Engineer: The target is a pyrimidine/purine nucleoside phosphorylase from Bacillota, and the site is a patch of strands and loops that includes its N-terminus.

The target sequence is: MIESKMDNVTMMTKANIYWDGKVTSRTGYRKDGSKFTLGIITAGTYTFDVGDKEVVTLITGEAEIILPGENQWHTVKAPDIFEIPAHSQYQIRTPEVVEYLCDYYNK

The starting design, a 76-residue minibinder, is: SEELARIKARILSDPKGRRRLFKLVRQEPDALFSQAFRKEVEKIIEDLGMDVKAIDVLRMIMRYWDELRELAKADQ

In silico complex, binder last:
């Protein structure tokens, strides 16, 4: 089992709220200024529009995803990691709560 | 998956790669989220001439975390 924490980060006090609270996250910045979010996805199916490239690390839980260029759901079970190209869209669905870290790369 | 097991075997089969991988997994688990950890993975790929993405090596490390730590202990 992997235990995790993040040291020496700046956390924004305002949360990001999506789908009436079904998905939430909190934005932070690493020491070098790079942006991340720590988030919670509750049961449901969601489509995320991605600006800058994202790398998502699944901290807890299990979900199914369809990444750009894919045509089938496949399972990701924490701990796991996946990448979403800049200016694309992906889908995620889960029957239960999932927690994640999302790192953002470039503009 | 078979791909992640193949990545593990390739790195462990190279003495320098094996040593660097063991050094990584001896760290505290929160190191996995550090940029330094991820950059070291990139360096391992480059130095071994592997045709794989850094994210897949990270997935391998996550998948085999407990096993790799046991191997690293045995190698001391």

How do the two meet?

Analyst: Every structure and binding effect here comes from computation, and none is measured. A binder loop carrying P29, D30, L32 and F33 lies along the target's N-terminal stretch. R38, in the binder's third helix, hydrogen bonds to target Y105. From the fourth helix, I55, L58, R59 and M62 gather around target I81, while W65 rests against target I2. Each trial is compared with the parent, the leading design at that point.

Engineer: What happens with D30E and F33M, both in the binder's loop?

Analyst: Predicted affinity holds about level, and the starting design stays the parent. Binder E30 still touches target K5 but lacks the aspartate's salt bridge to it. M33 retains the backbone hydrogen bond to target R30 and the contact with L101, while letting go of S4 and T57. The loop seems to tolerate some rearrangement.

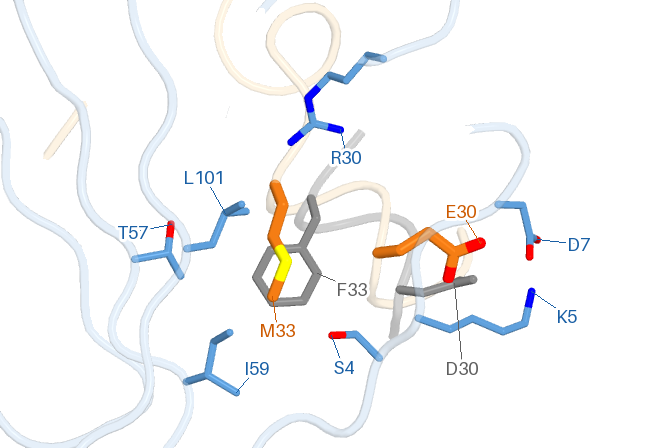
D30E and F33M near target K5, R30 and L101, with old side chains in gray, new ones in orange and target residues in blue. Here and below, any dashes link polar atoms that lie close in one sampled model; some don't hold up in repeat predictions, and the text doesn't count them.

Engineer: How about F33Y, with Q35V in the third helix and L58F in the fourth?

Analyst: That design is predicted to bind worse. In the parent, F33 sits against target T57 and L101, Q35 grazes target D32 and S34, and L58 meets target I81. The variant has no reliable placement on the target. Added bulk at 33 or 58 may crowd the interface, but the three effects cannot be separated.

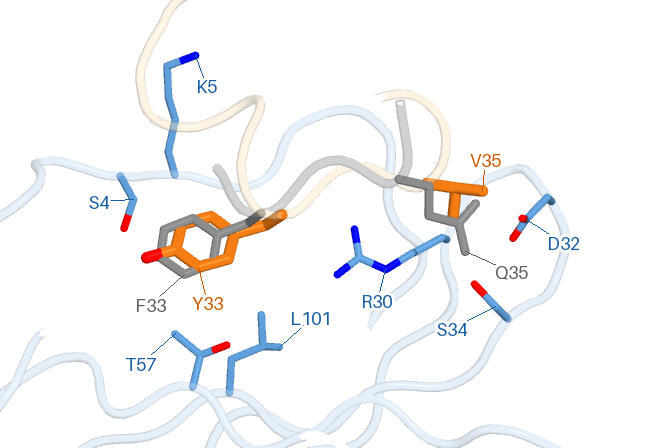
F33Y and Q35V with target D32, S34, T57 and L101.

Engineer: And D30E together with M62V and W65V in the fourth helix?

Analyst: Predicted binding is essentially unchanged, so the parent stays. Binder V62 keeps methionine's contacts with target P79, D80 and I81 and adds I2, while V65 touches target M1 instead of I2. E30 moves to target M6 and D7 and makes a backbone hydrogen bond to R30. Smaller hydrophobic side chains appear acceptable at 62 and 65.

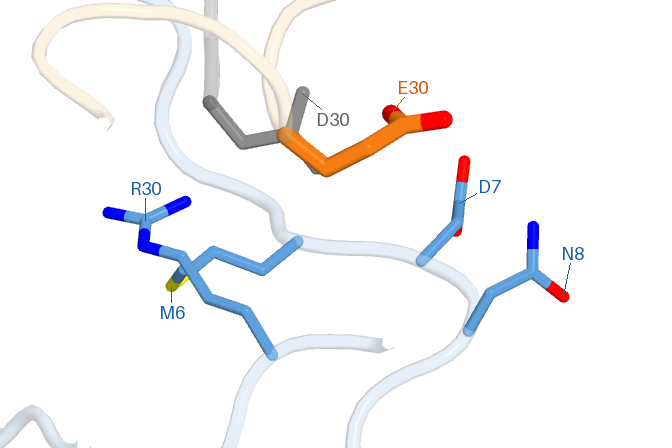
D30E beside target M6, D7 and R30, with the old binder laid onto the new pose.

Engineer: What if D30E is paired with R38Y in the third helix?

Analyst: It is predicted to bind about as well as the parent and is not kept. Where arginine hydrogen bonds to target Y105, tyrosine lies against V55 and Y105 and hydrogen bonds to K53 and E83. However, binder E30 lacks the salt bridge to target K5, and F33 loses its backbone bond to target R30. Gains and losses may cancel.

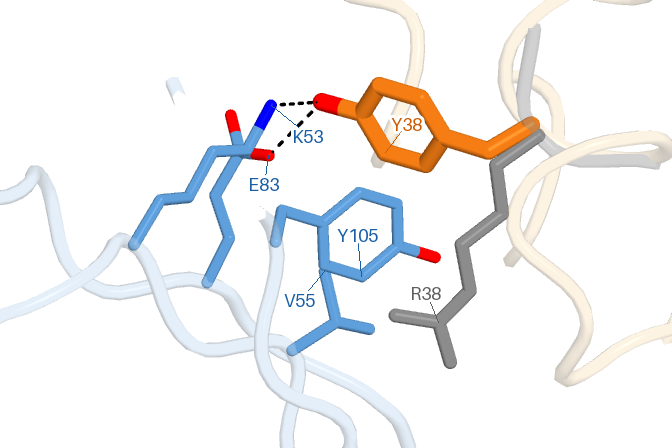
R38Y among target K53, V55, E83 and Y105, with the old binder overlaid on the new pose.

Engineer: What do P29R in the loop and D66F in the fourth helix do?

Analyst: Predicted affinity falls. The parent's P29 nestles against target I2 and E3, and D66 only brushes target M1. The new contacts are too uncertain to describe. Losing proline could loosen the loop, and phenylalanine could be poorly accommodated at the interface's edge, but neither substitution is tested alone.

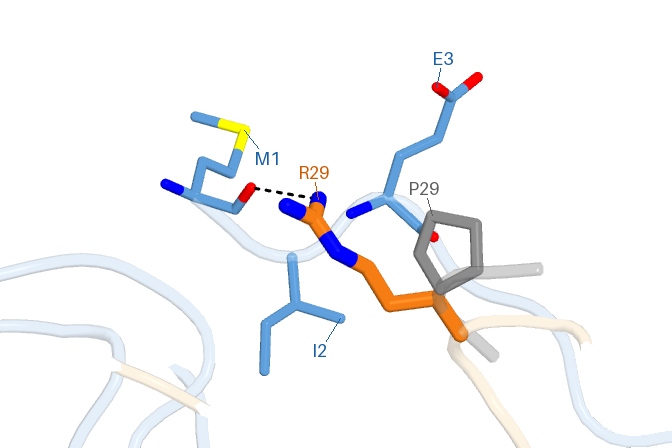
P29R next to target M1, I2 and E3.

Engineer: What does D30E do by itself?

Analyst: It makes no appreciable difference to predicted binding, and the parent stands. Glutamate carries the same charge on a slightly longer side chain, and it preserves both the contact with target S4 and the salt bridge to K5. It no longer sits close to the negative charge of target D7, though that brings no evident benefit.

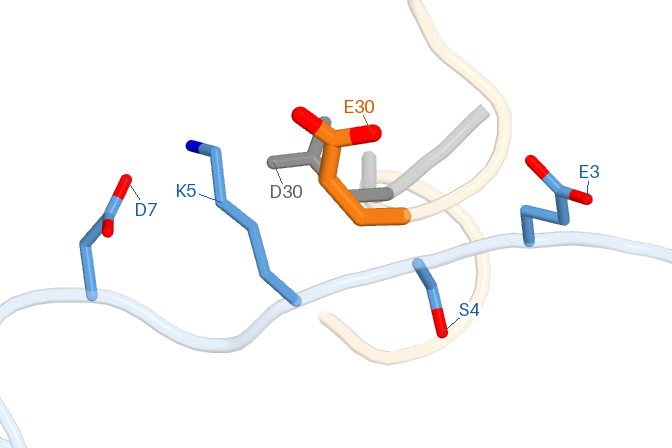
D30E alongside target S4, K5 and D7.

Engineer: And R38Y with W65V?

Analyst: Predicted affinity stays about the same, so the pair is not adopted. Binder Y38 again hydrogen bonds to target K53 and E83 and leans on V55 and Y105, while position 65 trades target I2 for M1. The binder shifts, bringing its D30 against target M6 but also its E28 near target D7, where repulsion might offset any gain.

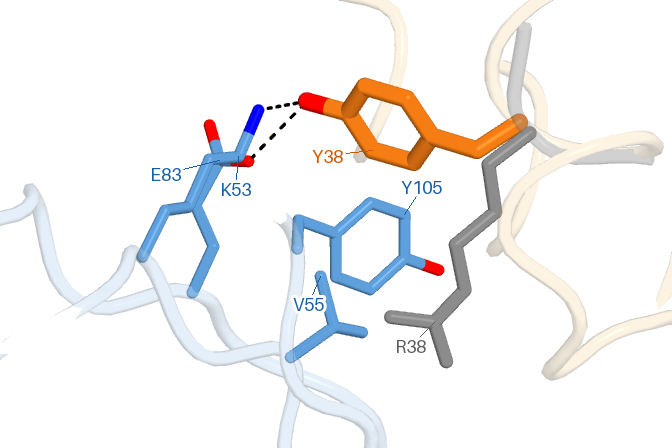
R38Y with target K53, V55, E83 and Y105, the old binder superimposed on the new pose.

Engineer: How does the trial with D30E, Q35E and D66S turn out?

Analyst: The variant is predicted to bind more weakly. Its position on the target is unresolved. Since D30E alone is neutral, suspicion falls on the other substitutions or the combination. Binder Q35 lies by target D32, so a glutamate there could be repelled. The faint contact between binder D66 and target M1 explains little.

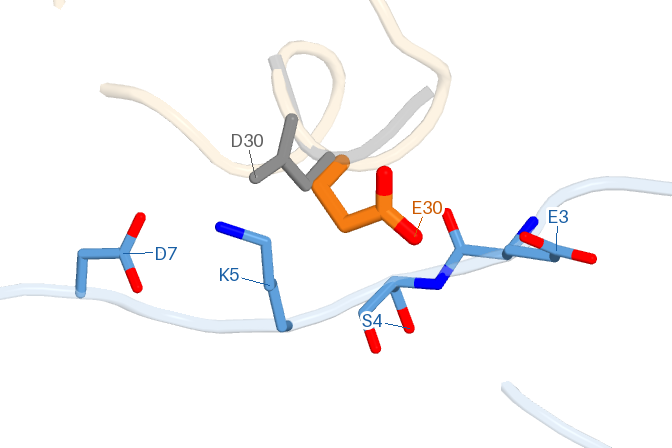
D30E near target S4, K5 and D7, with the variant laid onto the parent's pose.

Engineer: What about R38M alone?

Analyst: It is predicted to bind worse. No dependable arrangement emerges, but methionine cannot replace arginine's hydrogen bond to target Y105. Arginine and tyrosine both donate hydrogen bonds and both are tolerated, which suggests that binder position 38 needs a polar tip.

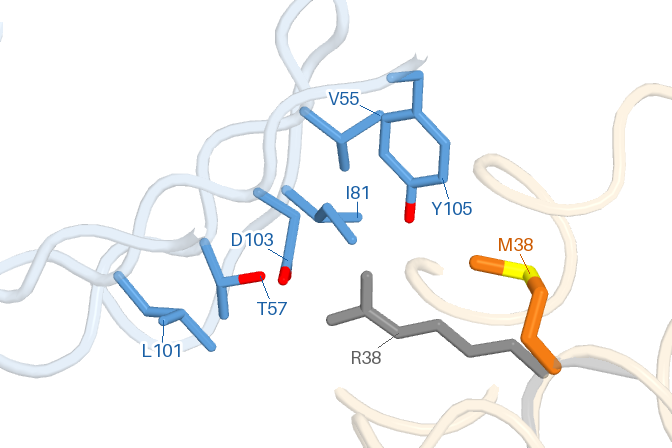
R38M near target V55, D103 and Y105, with the variant placed in the parent's pose.

Engineer: And M62W alone?

Analyst: Predicted affinity falls sharply. Binder M62 fits against target P79, D80 and I81, and the smaller valine reaches the same residues. The tryptophan variant cannot be placed with confidence, so the reason is an inference: its large, rigid rings probably do not fit there.

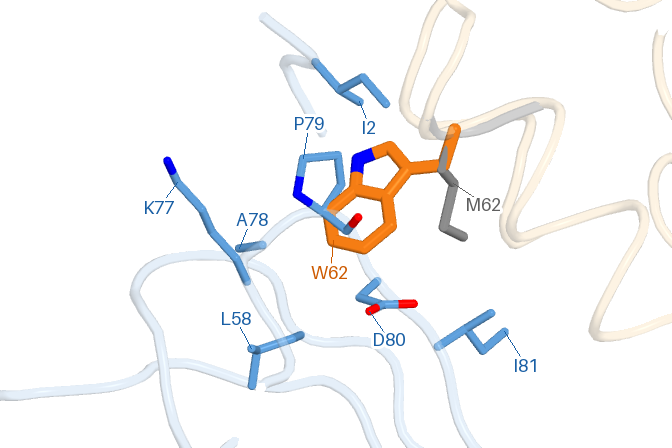
M62W by target I2, P79, D80 and I81, with the variant overlaid on the parent's pose.

Engineer: What comes of R59H and M62Q, both in the fourth helix?

Analyst: This pair is predicted to bind far more weakly. The parent's R59 forms a salt bridge with target D80 and joins M62 in covering I81. The variant's contacts are uncertain. Histidine, shorter and mostly uncharged, would probably lose the bridge, and glutamine puts a polar amide by a largely hydrophobic patch. Either or both could be responsible.

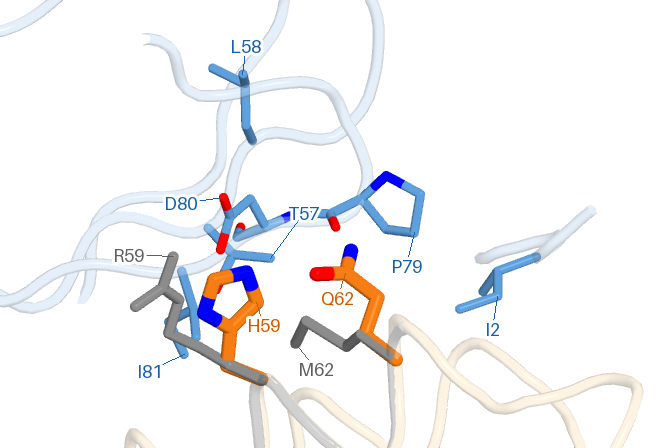
R59H and M62Q near target P79, D80 and I81, with the variant set onto the parent's pose.

Engineer: How does F33M fare on its own?

Analyst: Predicted binding is comparable to the parent's, and the substitution is not retained. Like phenylalanine, methionine touches target S4, T57 and L101 and makes the backbone bond to R30, and it also reaches I59. Elsewhere, binder P29 loses target E3 and W65 loses target I2. A flexible hydrophobic chain can apparently stand in for the ring.

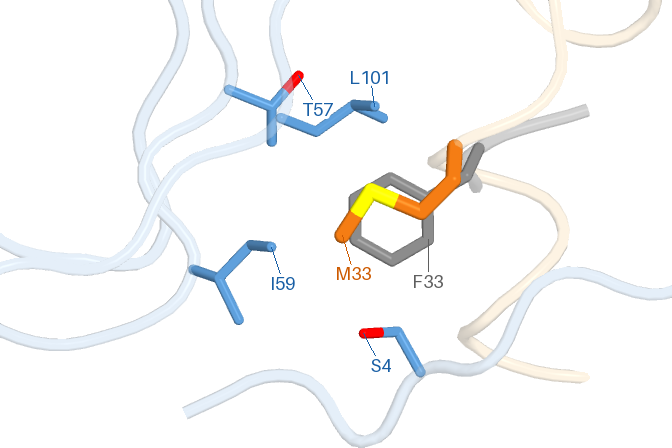
F33M with target S4, T57, I59 and L101.

Engineer: What about F33R, Q35M and M62Q together?

Analyst: There is a large drop in predicted affinity. No trustworthy picture of the new contacts is available. The parent's hydrophobic side chains against target L101 and I81 become charged and polar respectively, which plausibly makes them costly to bury. Both designs containing M62Q fare badly, although neither isolates it, and the part played by Q35M is unknown.

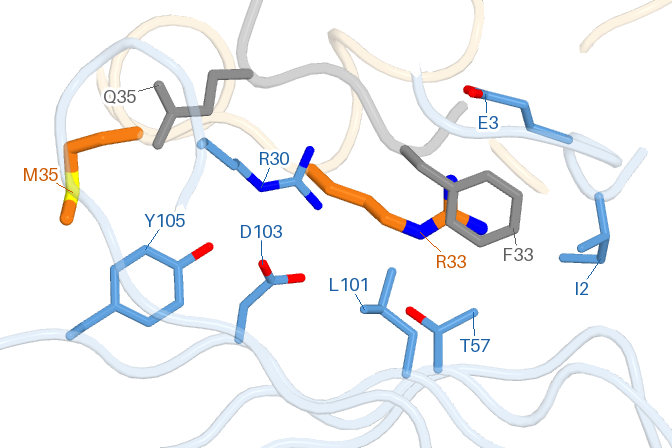
F33R and Q35M with target R30, T57, L101 and Y105.

Engineer: And P29K with M62Y?

Analyst: That design is predicted to bind far worse. It has no well-defined bound position. It removes the proline resting on target I2 and E3 and brings a bulky ring to the patch around target P79. This echoes the trials containing P29R and M62W, without showing how the loss divides.

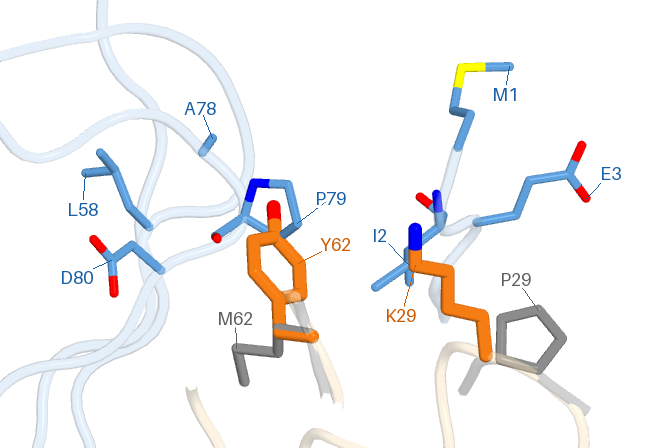
P29K and M62Y near target I2, E3, P79 and D80, with the variant laid onto the parent's pose.

Engineer: What happens with D30E, R38Y and W65V?

Analyst: Predicted affinity rises, and this design becomes the parent. The binder shifts, and its residue 30 leaves target S4 and K5 for M6 and D7, with a hydrogen bond to N8 and a backbone bond to R30. Y38 replaces arginine's bond to target Y105 with packing there and bonds to K53 and E83. V65 keeps the contact with target I2.

Binder F33 loses its backbone bond to target R30, but new ones join binder L32, F33 and Q35 to target R30, Y105 and S34, respectively. Earlier designs carrying any two of these substitutions show no gain, so the three may act together to settle the shifted arrangement.

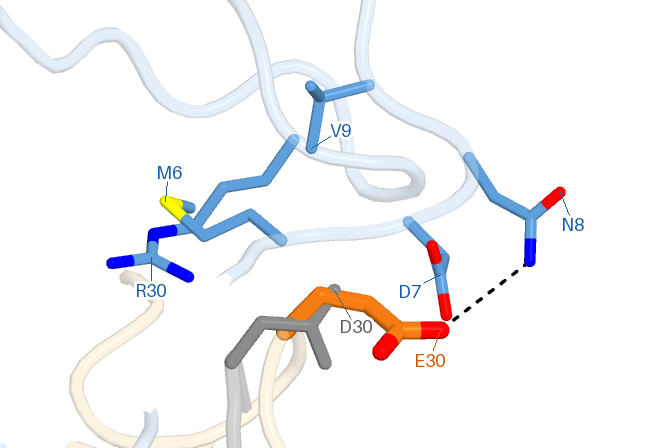
D30E beside target M6, D7, N8 and R30, with the old binder laid onto the new pose.

Engineer: On that parent, what do E42V in the third helix and L58I in the fourth do?

Analyst: The result is predicted to bind much more weakly. In the parent, E42 forms a salt bridge with target K53, and L58 touches target V55. Valine cannot make that bridge, and isoleucine branches closer to the backbone, which may spoil the fit. With the variant's placement uncertain, neither can be singled out.

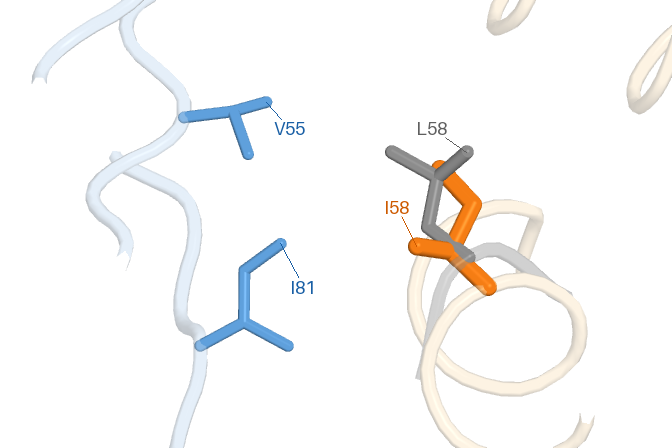
L58I with target V55 and I81.

Engineer: What about Q35P, early in the third helix?

Analyst: It is predicted to bind more tightly, and P35 is carried forward. Glutamine's hydrogen bonds to target S34 and N106 disappear, and proline instead sits against target S34, D103 and Y105. Binder Y38 gains contact with target V55, and L58 with target I81. Proline often suits the start of a helix, so its rigidity and close fit may outweigh the lost bonds.

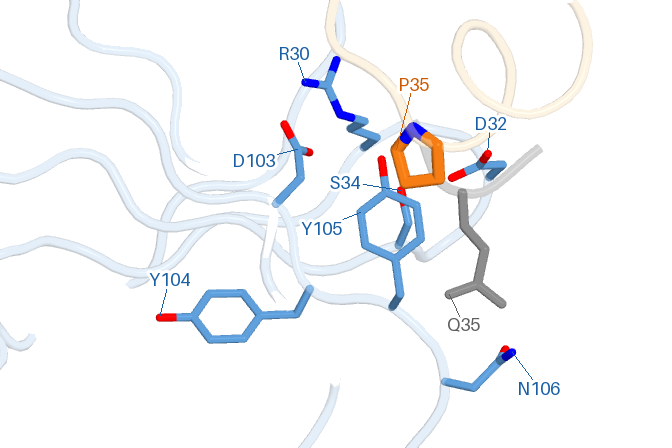
Q35P among target S34, D103, Y105 and N106.

Engineer: And K8A, in the first helix, together with R59K?

Analyst: The pair is predicted to bind better, so both join the parent. The contacts do not explain why. Binder position 8 has no consistent contact with the target before or after. K59 does what arginine does, forming a salt bridge with target D80, lying against I81 and hydrogen bonding to its backbone.

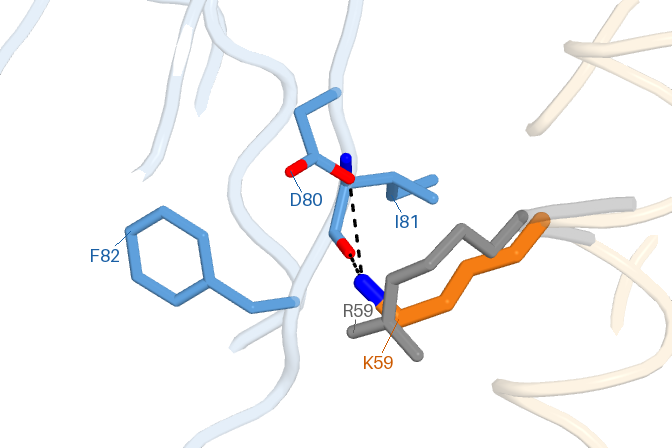
R59K beside target D80, I81 and F82.

Engineer: How do M62V and R69Q, both in the fourth helix, fare?

Analyst: Predicted affinity rises, and both are kept. Binder V62 touches target I2, P79, D80 and I81, just as methionine does in the parent. Q69 skims target M1, whereas arginine has no lasting contact, and binder E30 gains a hydrogen bond to the backbone of target D7. A compact side chain may suit position 62, but M62V is also part of an earlier neutral trial, so it cannot take the credit alone.

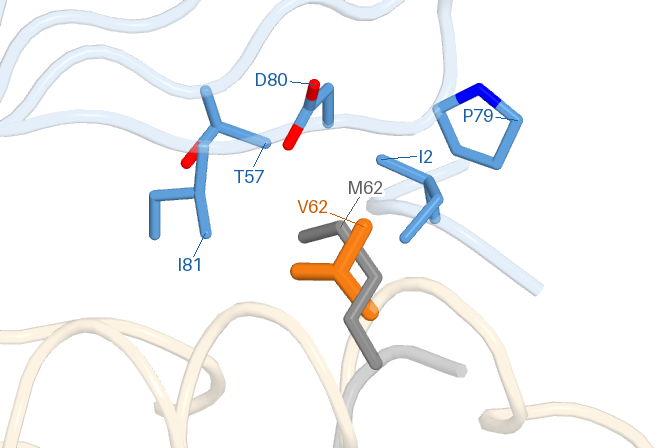
M62V with target I2, P79, D80 and I81.

Engineer: Which design is best overall?

Analyst: The one carrying K8A, D30E, Q35P, R38Y, R59K, M62V, W65V and R69Q. It is predicted to bind far better than the starting design, and its interface is modelled with confidence.

Its sequence is: SEELARIAARILSDPKGRRRLFKLVRQEPEALFSPAFYKEVEKIIEDLGMDVKAIDVLKMIVRYVDELQELAKADQ

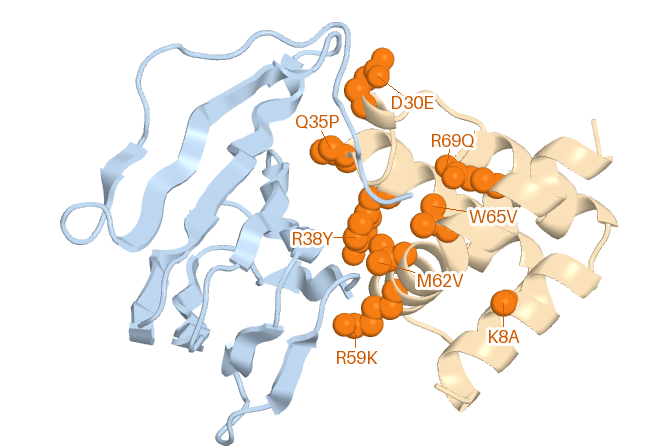
The whole final complex, with the target in pale blue, the binder in pale orange and side chains that differ from the start as orange spheres.

Engineer: So what does this target want from a binder?

Analyst: The predictions favor hydrophobic cover around target I81, supplied by binder F33, I55, L58 and V62, with a positive side chain at 59 to pair with target D80. Position 62 suits valine or methionine. In the third helix, they favor proline at 35 and tyrosine at 38, whose ring meets target V55 and Y105 while its hydroxyl bonds to K53 and E83. That tyrosine's benefit appears in combination with binder E30 and V65, both lying along the target's N-terminal stretch.

The clearest things to avoid are tryptophan at binder position 62 and methionine at 38, each of which lowers predicted affinity alone. With less certainty, because the substitutions come in groups, the predictions also favor keeping P29, L58 and the acidic E42, and avoiding tyrosine or glutamine at 62, tyrosine or arginine at 33, histidine at 59 and a negative charge at 35.